Client: What is the starting design, and how does it sit on its target, a bacterial methylated-DNA--protein-cysteine methyltransferase?

Target: MRWMSVPSPIGDLVLTADDGRLSRLEFGARQRRAGESGGRGPRVVGPPSPDEPVLAAAAEQLQAYFAGRLTEFDLPLSMAGSEFERAVWAELSRIPYGETRSYGDVARAVAGDVGASRAVGIANNHNPVAVIVPCHRVVGANRKLVGYGGGLDRKVFLLELEARVQLTTAGLFAP

Starting binder: PEYERELMEFAEEAMEKLERRFARYRAAEDGEDGGEERRKLEALERALWTLFEIIDEYRKRRQ

Backbone model:
């Protein structure tokens, strides 16, 4: 396992790579020491590896994303989870930049049944690669902002960033 | 407070511009582009509604 930390407007992002593929992106401020209880923060040990190619690429793309210059990530991912969880995370990755889907929309796409919406919510909160796999783009009925494993403040920030960029780059405000 | 107001002004301006783009699209009668312009405008409309929901969330925090 290789790791690095990337500063961002929503706090430090701790990236983990396994076998040259990005496997985790977690919010680092809540869990920095091994063995500390009470959080879902990163569990990393040893020195960071910022020169690991996939970590360097992820850091560069995250910087561009938060600057509003990147709307689609291009990184090799390796995410551990159940077959259902991986299906949900794949569906999240299909939600376009600046758009949202409801938990029911995702449940219908993955399982053919909106009755799976609660299970989708759980899988969404278990997303191992936040931001890059866009779990923040899933919202409640009538576009209500609910639950986010990284905190509602972070979800609000990400959605606002994407909406602002989408609206400003569409030529609505061109001189 | 001040940020919320600035965001609301941005959202209102974007709404006015988007409405003008929708009106121009509908007036063209043709635009057999496979619905591409309509889909773009609808995506922007959804982004705009996201901003209104965010403004509502900021208001809840301030009380």
């Amino acid at each position: 396992m290789r790791w690095m930390s990337v500063p961002s407007p929503i706090g430090d992002l701790v990236l983990t790579a396994d076998d040259g593929r990005l496997s985790r992106l977690e919010f680092g401020a809540r869990q920095r020491r091994a063995g500390e209880s009470g959080g879902r923060g990163p569990r990393v040990v040893g020195p960071p590896s910022p020169d690991e190619p996939v970590l360097a690429a992820a850091a560069e793309q995250l910087q561009a994303y938060f600057a509003g210059r990147l709307t689609e990530f291009d990184l090799p991912l390796s995410m551990a989870g159940s077959e259902f969880e991986r299906a949900v995370w794949a569906e999240l990755s299909r939600i376009p930049y600046g758009e949202t889907r409801s938990y029911g929309d995702v449940a219908r796409a993955v399982a053919g049944d909106v009755g799976a919406s609660r299970a989708v919510g759980i899988a969404n909160n278990h997303n191992p690669v936040a931001v890059i796999v866009p779990c923040h783009r899933v919202v409640g009925a009538n576009r209500k902002l609910v639950g986010y494993g990284g905190g509602l403040d972070r979800k609000v920030f990400l959605l606002e960033l994407e909406a602002r960029v989408q609206l400003t780059t569409a030529g609505l405000f061109a001189p | 407070p001040e940020y919320e107001r600035e965001l609301m002004e941005f959202a209102e301006e974007a709404m006015e511009k988007l409405e003008r783009r929708f009106a121009r699209y509908r007036a063209a009668e043709d635009g057999e582009d496979g619905g591409e312009e309509r889909r773009k405008l609808e995506a922007l409309e959804r982004a705009l509604w996201t901003l209104f929901e965010i403004i509502d969330e900021y208001r809840k925090r301030r009380q």

Consultant: All structures and binding effects here are computed, not measured. The binder lays two helices against the target. Its Phe10, Ala14, Lys17 and Leu44 cover a hydrophobic patch around target Leu167, Leu172 and Phe173. Its Tyr3 and Tyr58 hydrogen-bond to target Glu160, while Arg46, Glu53 and Arg61 form salt bridges. Every residue we discuss numbered 98 or higher belongs to the target. Each step modifies the reference, meaning the best design so far.

Client: Where does Phe10His + Leu44Phe stand against the starting design?

Consultant: Behind it, by prediction. Phe10 lies against target Arg164, Leu167, Thr168 and Phe173, whereas the smaller, more polar histidine keeps only Phe173. Phe44 loses leucine's contacts with Gln166 and Leu167. Poorer coverage of the patch probably matters, though either substitution could be responsible.

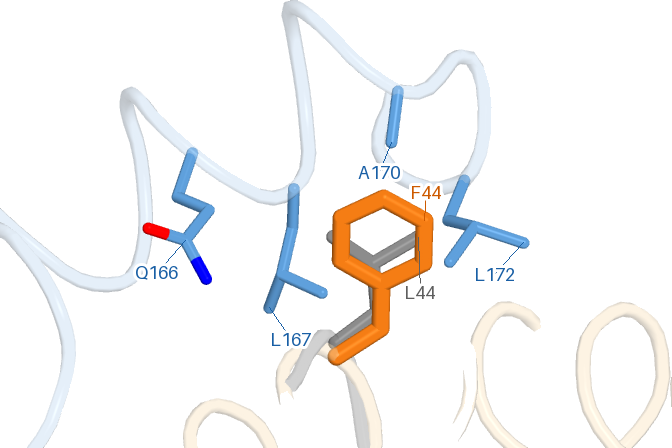
Leu44Phe beside target Gln166, Leu167, Ala170 and Leu172, with the old side chain gray, the new one orange and target residues blue. Only one of the repeated predictions is pictured each time, with dashes for its possible hydrogen bonds; only those that persist from model to model count as bonds in the text.

Client: Is Leu7Tyr + Arg21Tyr + Ala43Asn a stronger binder?

Consultant: No, it is predicted to be far weaker. Leu7 rests on target Glu160, Arg21 hydrogen-bonds to the Ala170 backbone, and Ala43 grazes Glu99. The variant has no reliable placement, so its contacts cannot explain the loss.

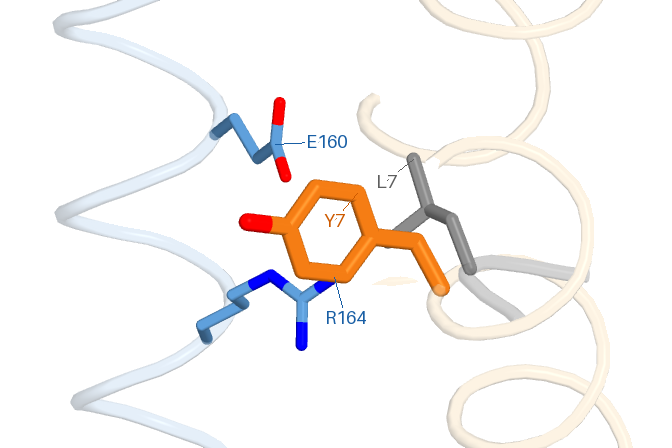
Leu7Tyr near target Glu160 and Arg164, with the variant overlaid on the earlier pose.

Client: How does Ala14Val + Trp49Gln + Arg61Gln affect complex formation?

Consultant: It is predicted to leave it about unchanged. Val14 still touches target Leu167 and Phe173, and Gln49 takes over tryptophan's contact with Arg143. Gln61 gives up the Asp153 salt bridge, which suggests that pairing is dispensable here.

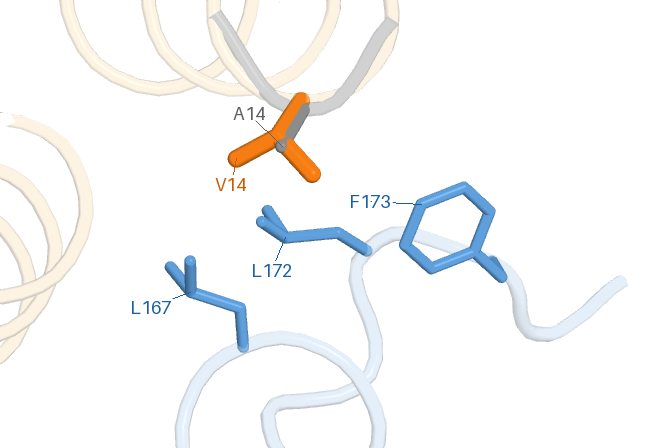
Ala14Val beside target Leu167, Leu172 and Phe173.

Client: Where does Ala47Thr + Asp56Arg stand?

Consultant: It is predicted to be ahead, and becomes the reference. On the second helix, Thr47 keeps alanine's contact with target Ala163, reaches Leu167 and hydrogen-bonds to the Gly98 backbone. Threonine offers both a methyl and a hydroxyl, which plausibly suits this mixed surface. Neither residue at 56 makes a lasting contact, but the charge reversal could still contribute.

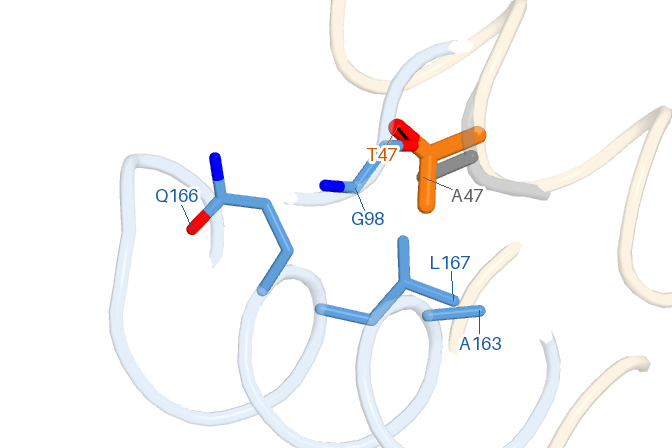
Ala47Thr among target Gly98, Ala163, Gln166 and Leu167.

Client: Does Pro1Ser + Arg21Lys bind more strongly?

Consultant: No, the prediction is weaker binding. Position 1 stays off the target, and Lys21 loses arginine's slight touch on Gly171 and Leu172. The binder shifts, taking Leu44 off Ala170 and Leu172, though such small local changes hardly explain the move.

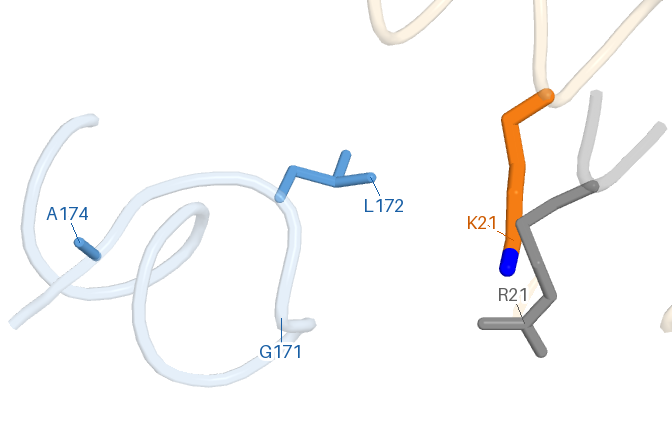
Arg21Lys near target Gly171, Leu172 and Ala174.

Client: What does Tyr3Arg + Arg46Gln + Leu48Glu do to complex formation?

Consultant: Little, in the prediction. Arg3 replaces tyrosine's hydrogen bonds to target Glu160 and Arg164 with a Glu160 salt bridge, but brings positive charge near Arg164. Gln46 trades the Glu99 salt bridge for a hydrogen bond to the Thr100 backbone, and Glu48 touches Leu167 as leucine does. Gains and losses may cancel.

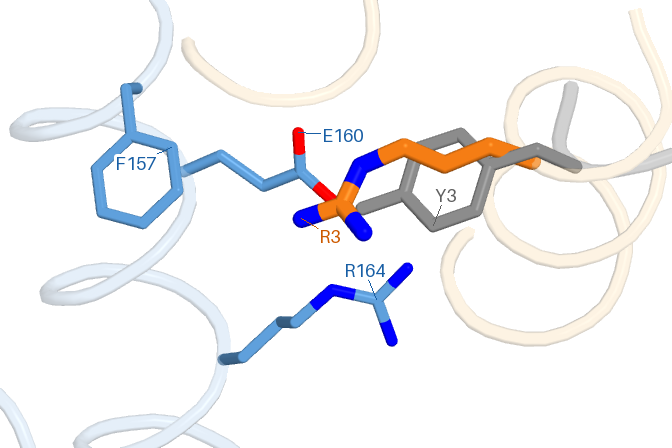
Tyr3Arg beside target Phe157, Glu160 and Arg164.

Client: How does Glu53Lys compare with the reference?

Consultant: It is predicted to fall behind. Glu53 lies against target Arg143, which lysine scarcely reaches. A positive side chain is probably unwelcome beside that arginine.

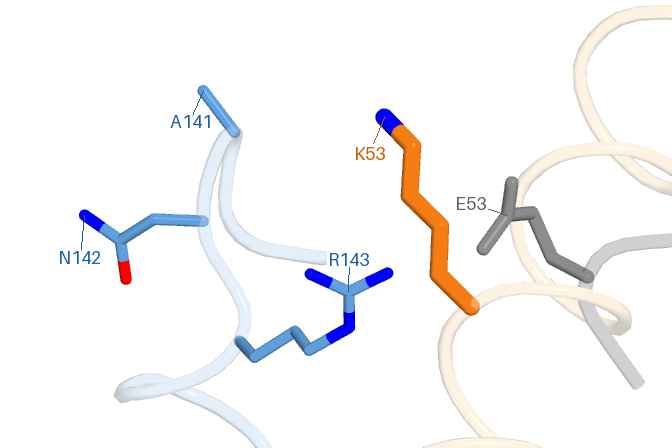
Glu53Lys near target Ala141, Asn142 and Arg143.

Client: Is Glu53Asp + Tyr58Asp stronger?

Consultant: No, it is expected to bind about as well. The binder shifts and Asp53 leaves target Arg143. Asp58 touches Leu152, giving up tyrosine's packing on Val156 and hydrogen bond to Glu160. New contacts, including Phe10 with Ala163 and Lys17 with the Leu172 backbone, may compensate.

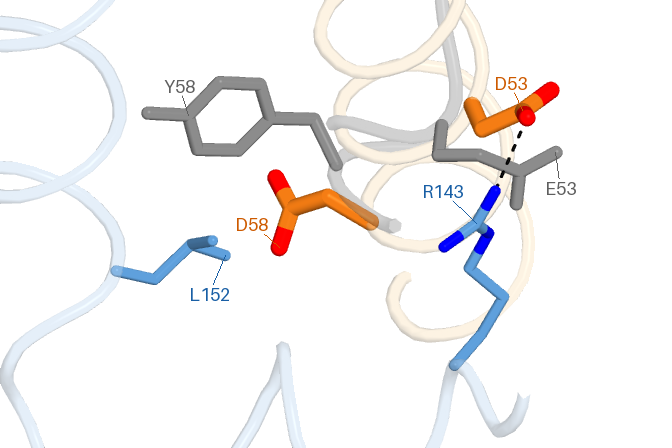
Tyr58Asp + Glu53Asp near target Arg143 and Leu152, with the old binder overlaid on the new pose.

Client: What effect does Leu7Gln + Lys17Trp + Trp49Asp have on complex formation?

Consultant: It is predicted to be strongly disfavoured. The original residues meet target Glu160, the Leu172 and Phe173 patch, and Arg143, respectively. No dependable pose emerges for the variant, and the blame cannot be divided.

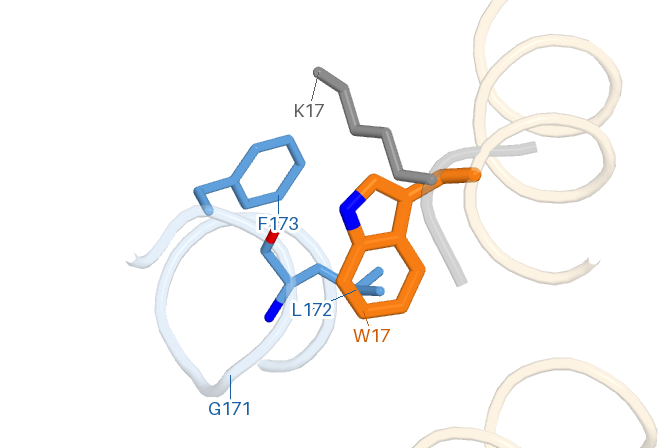
Lys17Trp near target Gly171, Leu172 and Phe173, with the variant overlaid on the earlier pose.

Client: Where does Tyr3His stand?

Consultant: Ahead in the prediction, so it becomes the reference. Near the start of the first helix, histidine keeps a hydrogen bond to target Glu160 but drops the one to Arg164. Elsewhere Leu44 regains Leu167 and Leu51 regains Glu160, while Arg46 loses its salt bridge. The smaller ring may let the helices settle better.

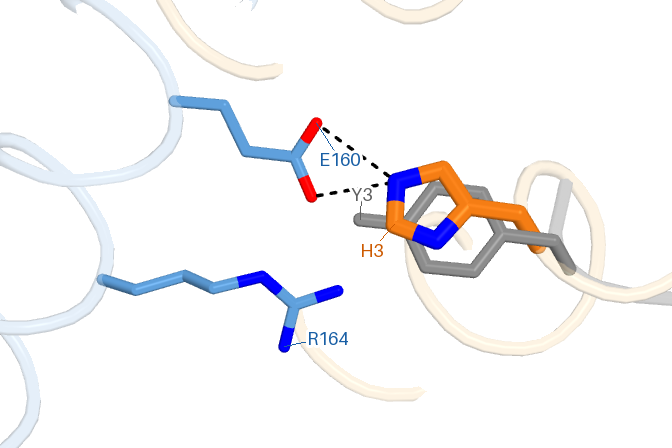
Tyr3His beside target Glu160 and Arg164.

Client: Is Lys17Arg + Glu53Asp a stronger binder?

Consultant: No, predicted binding is about the same. Arg17 stays on target Leu172 and Phe173 and adds a hydrogen bond to the Leu172 backbone. The shorter Asp53 loses Leu145 but forms a salt bridge with Arg143. Extra polar contacts need not pay, perhaps because water competes for them.

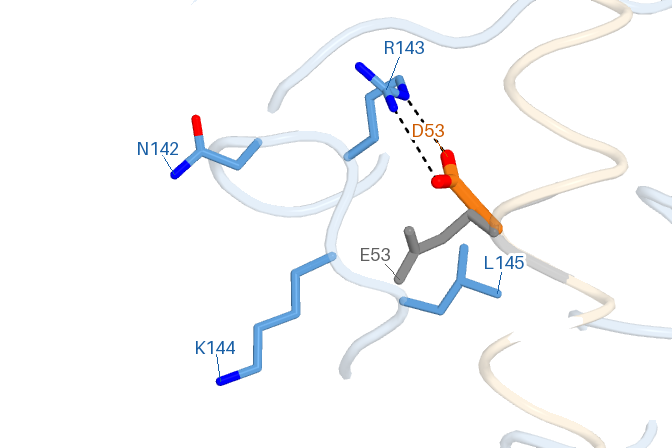
Glu53Asp near target Asn142, Arg143, Lys144 and Leu145.

Client: How does Leu7Phe affect complex formation?

Consultant: It is predicted to be disfavoured. The ring still meets target Glu160, but the binder shifts, breaking the His3 hydrogen bond to Glu160 and the Glu6 salt bridge with Arg164. Phenylalanine seems too bulky here.

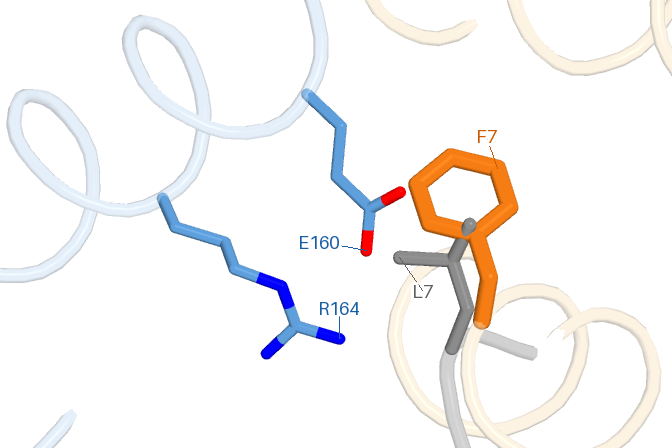
Leu7Phe beside target Glu160 and Arg164.

Client: Where does Leu7Asp stand?

Consultant: Far behind, by prediction. Packing against target Glu160 gives way to negative charges side by side. The binder moves, again breaking those His3 and Glu6 links, and repulsion is the likely cause.

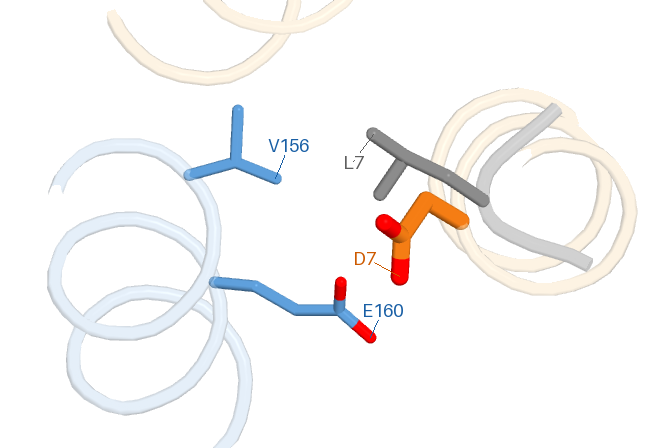
Leu7Asp near target Val156 and Glu160, with the old binder overlaid on the new pose.

Client: Does Leu7Ile bind more strongly?

Consultant: No, it is predicted to be weaker. Isoleucine still touches target Glu160, although Arg21 loses its hydrogen bond to the Ala170 backbone. The contacts explain little. Since phenylalanine and aspartate also fall short, leucine's shape probably matters along with its hydrophobicity.

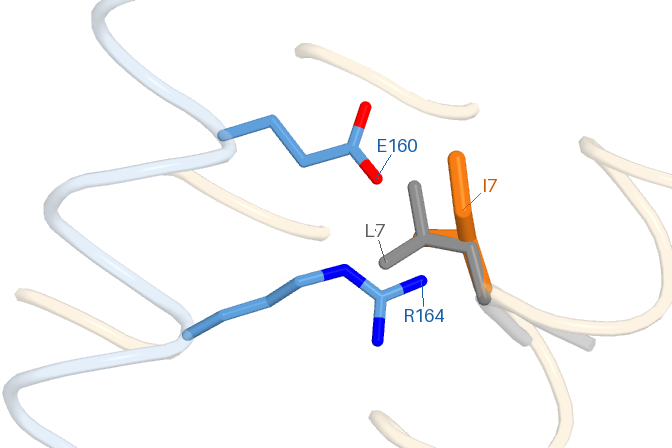
Leu7Ile beside target Glu160 and Arg164.

Client: What does Arg38Lys + Thr50Val + Glu53Asp do to complex formation?

Consultant: It is predicted to be favoured, and this variant becomes the reference. Thr50 only brushes the target, whereas Val50, with a methyl replacing the hydroxyl, packs against Glu99 and Ala163. Asp53 forms a salt bridge with Arg143, Arg46 recovers its bridge to Glu99, and position 38 stays out of contact. Asp53 brings no gain in earlier combinations, so valine is a plausible contributor, but no variant isolates it.

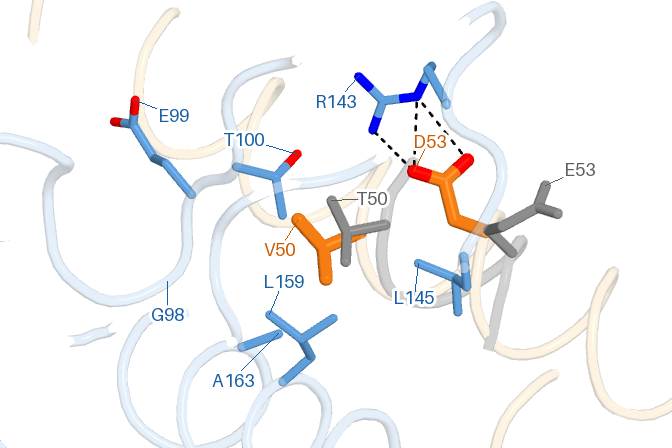
Thr50Val + Glu53Asp among target Gly98, Glu99, Thr100, Arg143, Leu145, Leu159 and Ala163.

Client: Where does Leu44Ile + Val50Glu + Arg56Gln stand?

Consultant: It is predicted to be far behind. Glu50 leaves target Glu99 and Ala163 for Val139 and a salt bridge with Arg143. Ile44 moves from Ala170 and Leu172 to Gln166 and Leu167. Gln56 loses the hydrogen bonds that Arg56 now makes to the Asn142 and Arg143 backbone. The whole binder shifts, perhaps partly because valine's site suits a negative charge poorly.

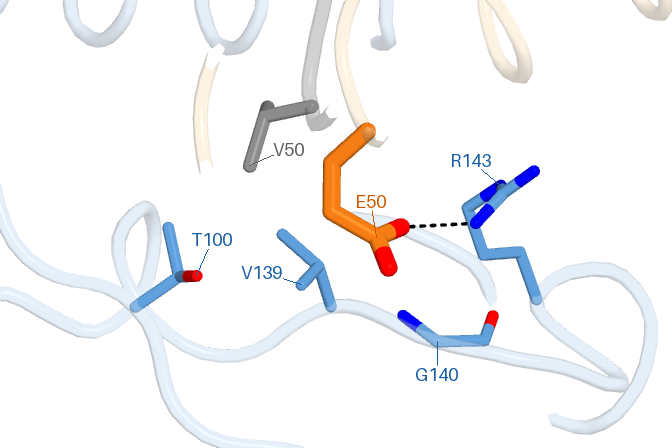
Val50Glu near target Thr100, Val139, Gly140 and Arg143, with the old binder overlaid on the new pose.

Client: Is Glu13Thr + Ala14Gly stronger?

Consultant: No, weaker binding is expected. Thr13 keeps the contact with target Phe173, but Gly14 lacks the methyl that rests on that ring, and Leu44 loses Leu172. Both new residues also favour helices less, which may add to the cost.

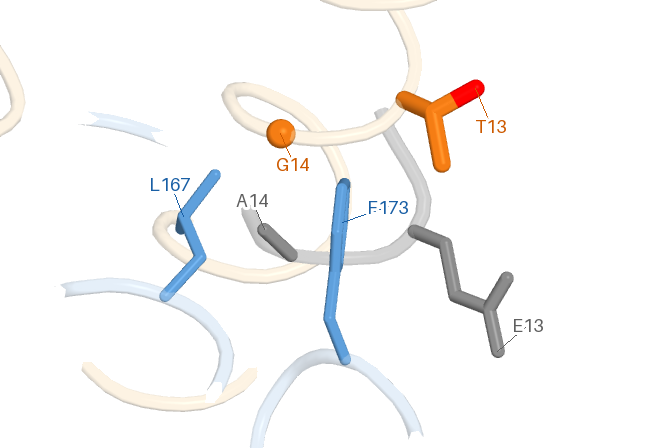
Ala14Gly + Glu13Thr beside target Leu167 and Phe173.

Client: Which design is best overall?

Consultant: The one carrying Tyr3His + Arg38Lys + Ala47Thr + Thr50Val + Glu53Asp + Asp56Arg. It is predicted to bind far better than the start, with a confidently modelled interface.

Final binder: PEHERELMEFAEEAMEKLERRFARYRAAEDGEDGGEEKRKLEALERTLWVLFDIIREYRKRRQ

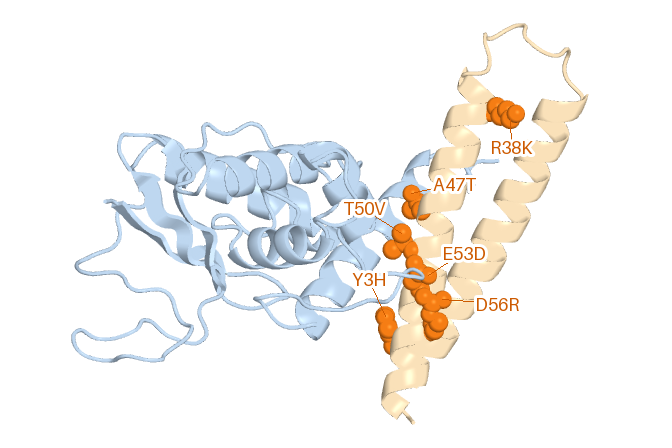
The final complex, with the target pale blue, the binder pale orange and side chains that differ from the start as orange spheres.

Client: What does this target want from a binder?

Consultant: The predictions favour hydrophobic cover over target Leu167, Leu172 and Phe173, supplied by binder Phe10, Leu44, Leu51 and a small side chain at 14. Beside target Glu160, they favour leucine at 7 and histidine at 3. Near Ala163, compact Thr47 and Val50 fit the best design, with threonine also bonding to the Gly98 backbone. The Arg143 loop suits an acid at 53 and, in the final pose, arginine at 56. Positions 49 and 61 look more tolerant.

The clearest things to avoid are negative charge at 7, positive charge at 53, and even hydrophobic replacements for Leu7. Histidine at 10, glycine at 14 and glutamate at 50 are also suspect, though each appears only alongside other substitutions.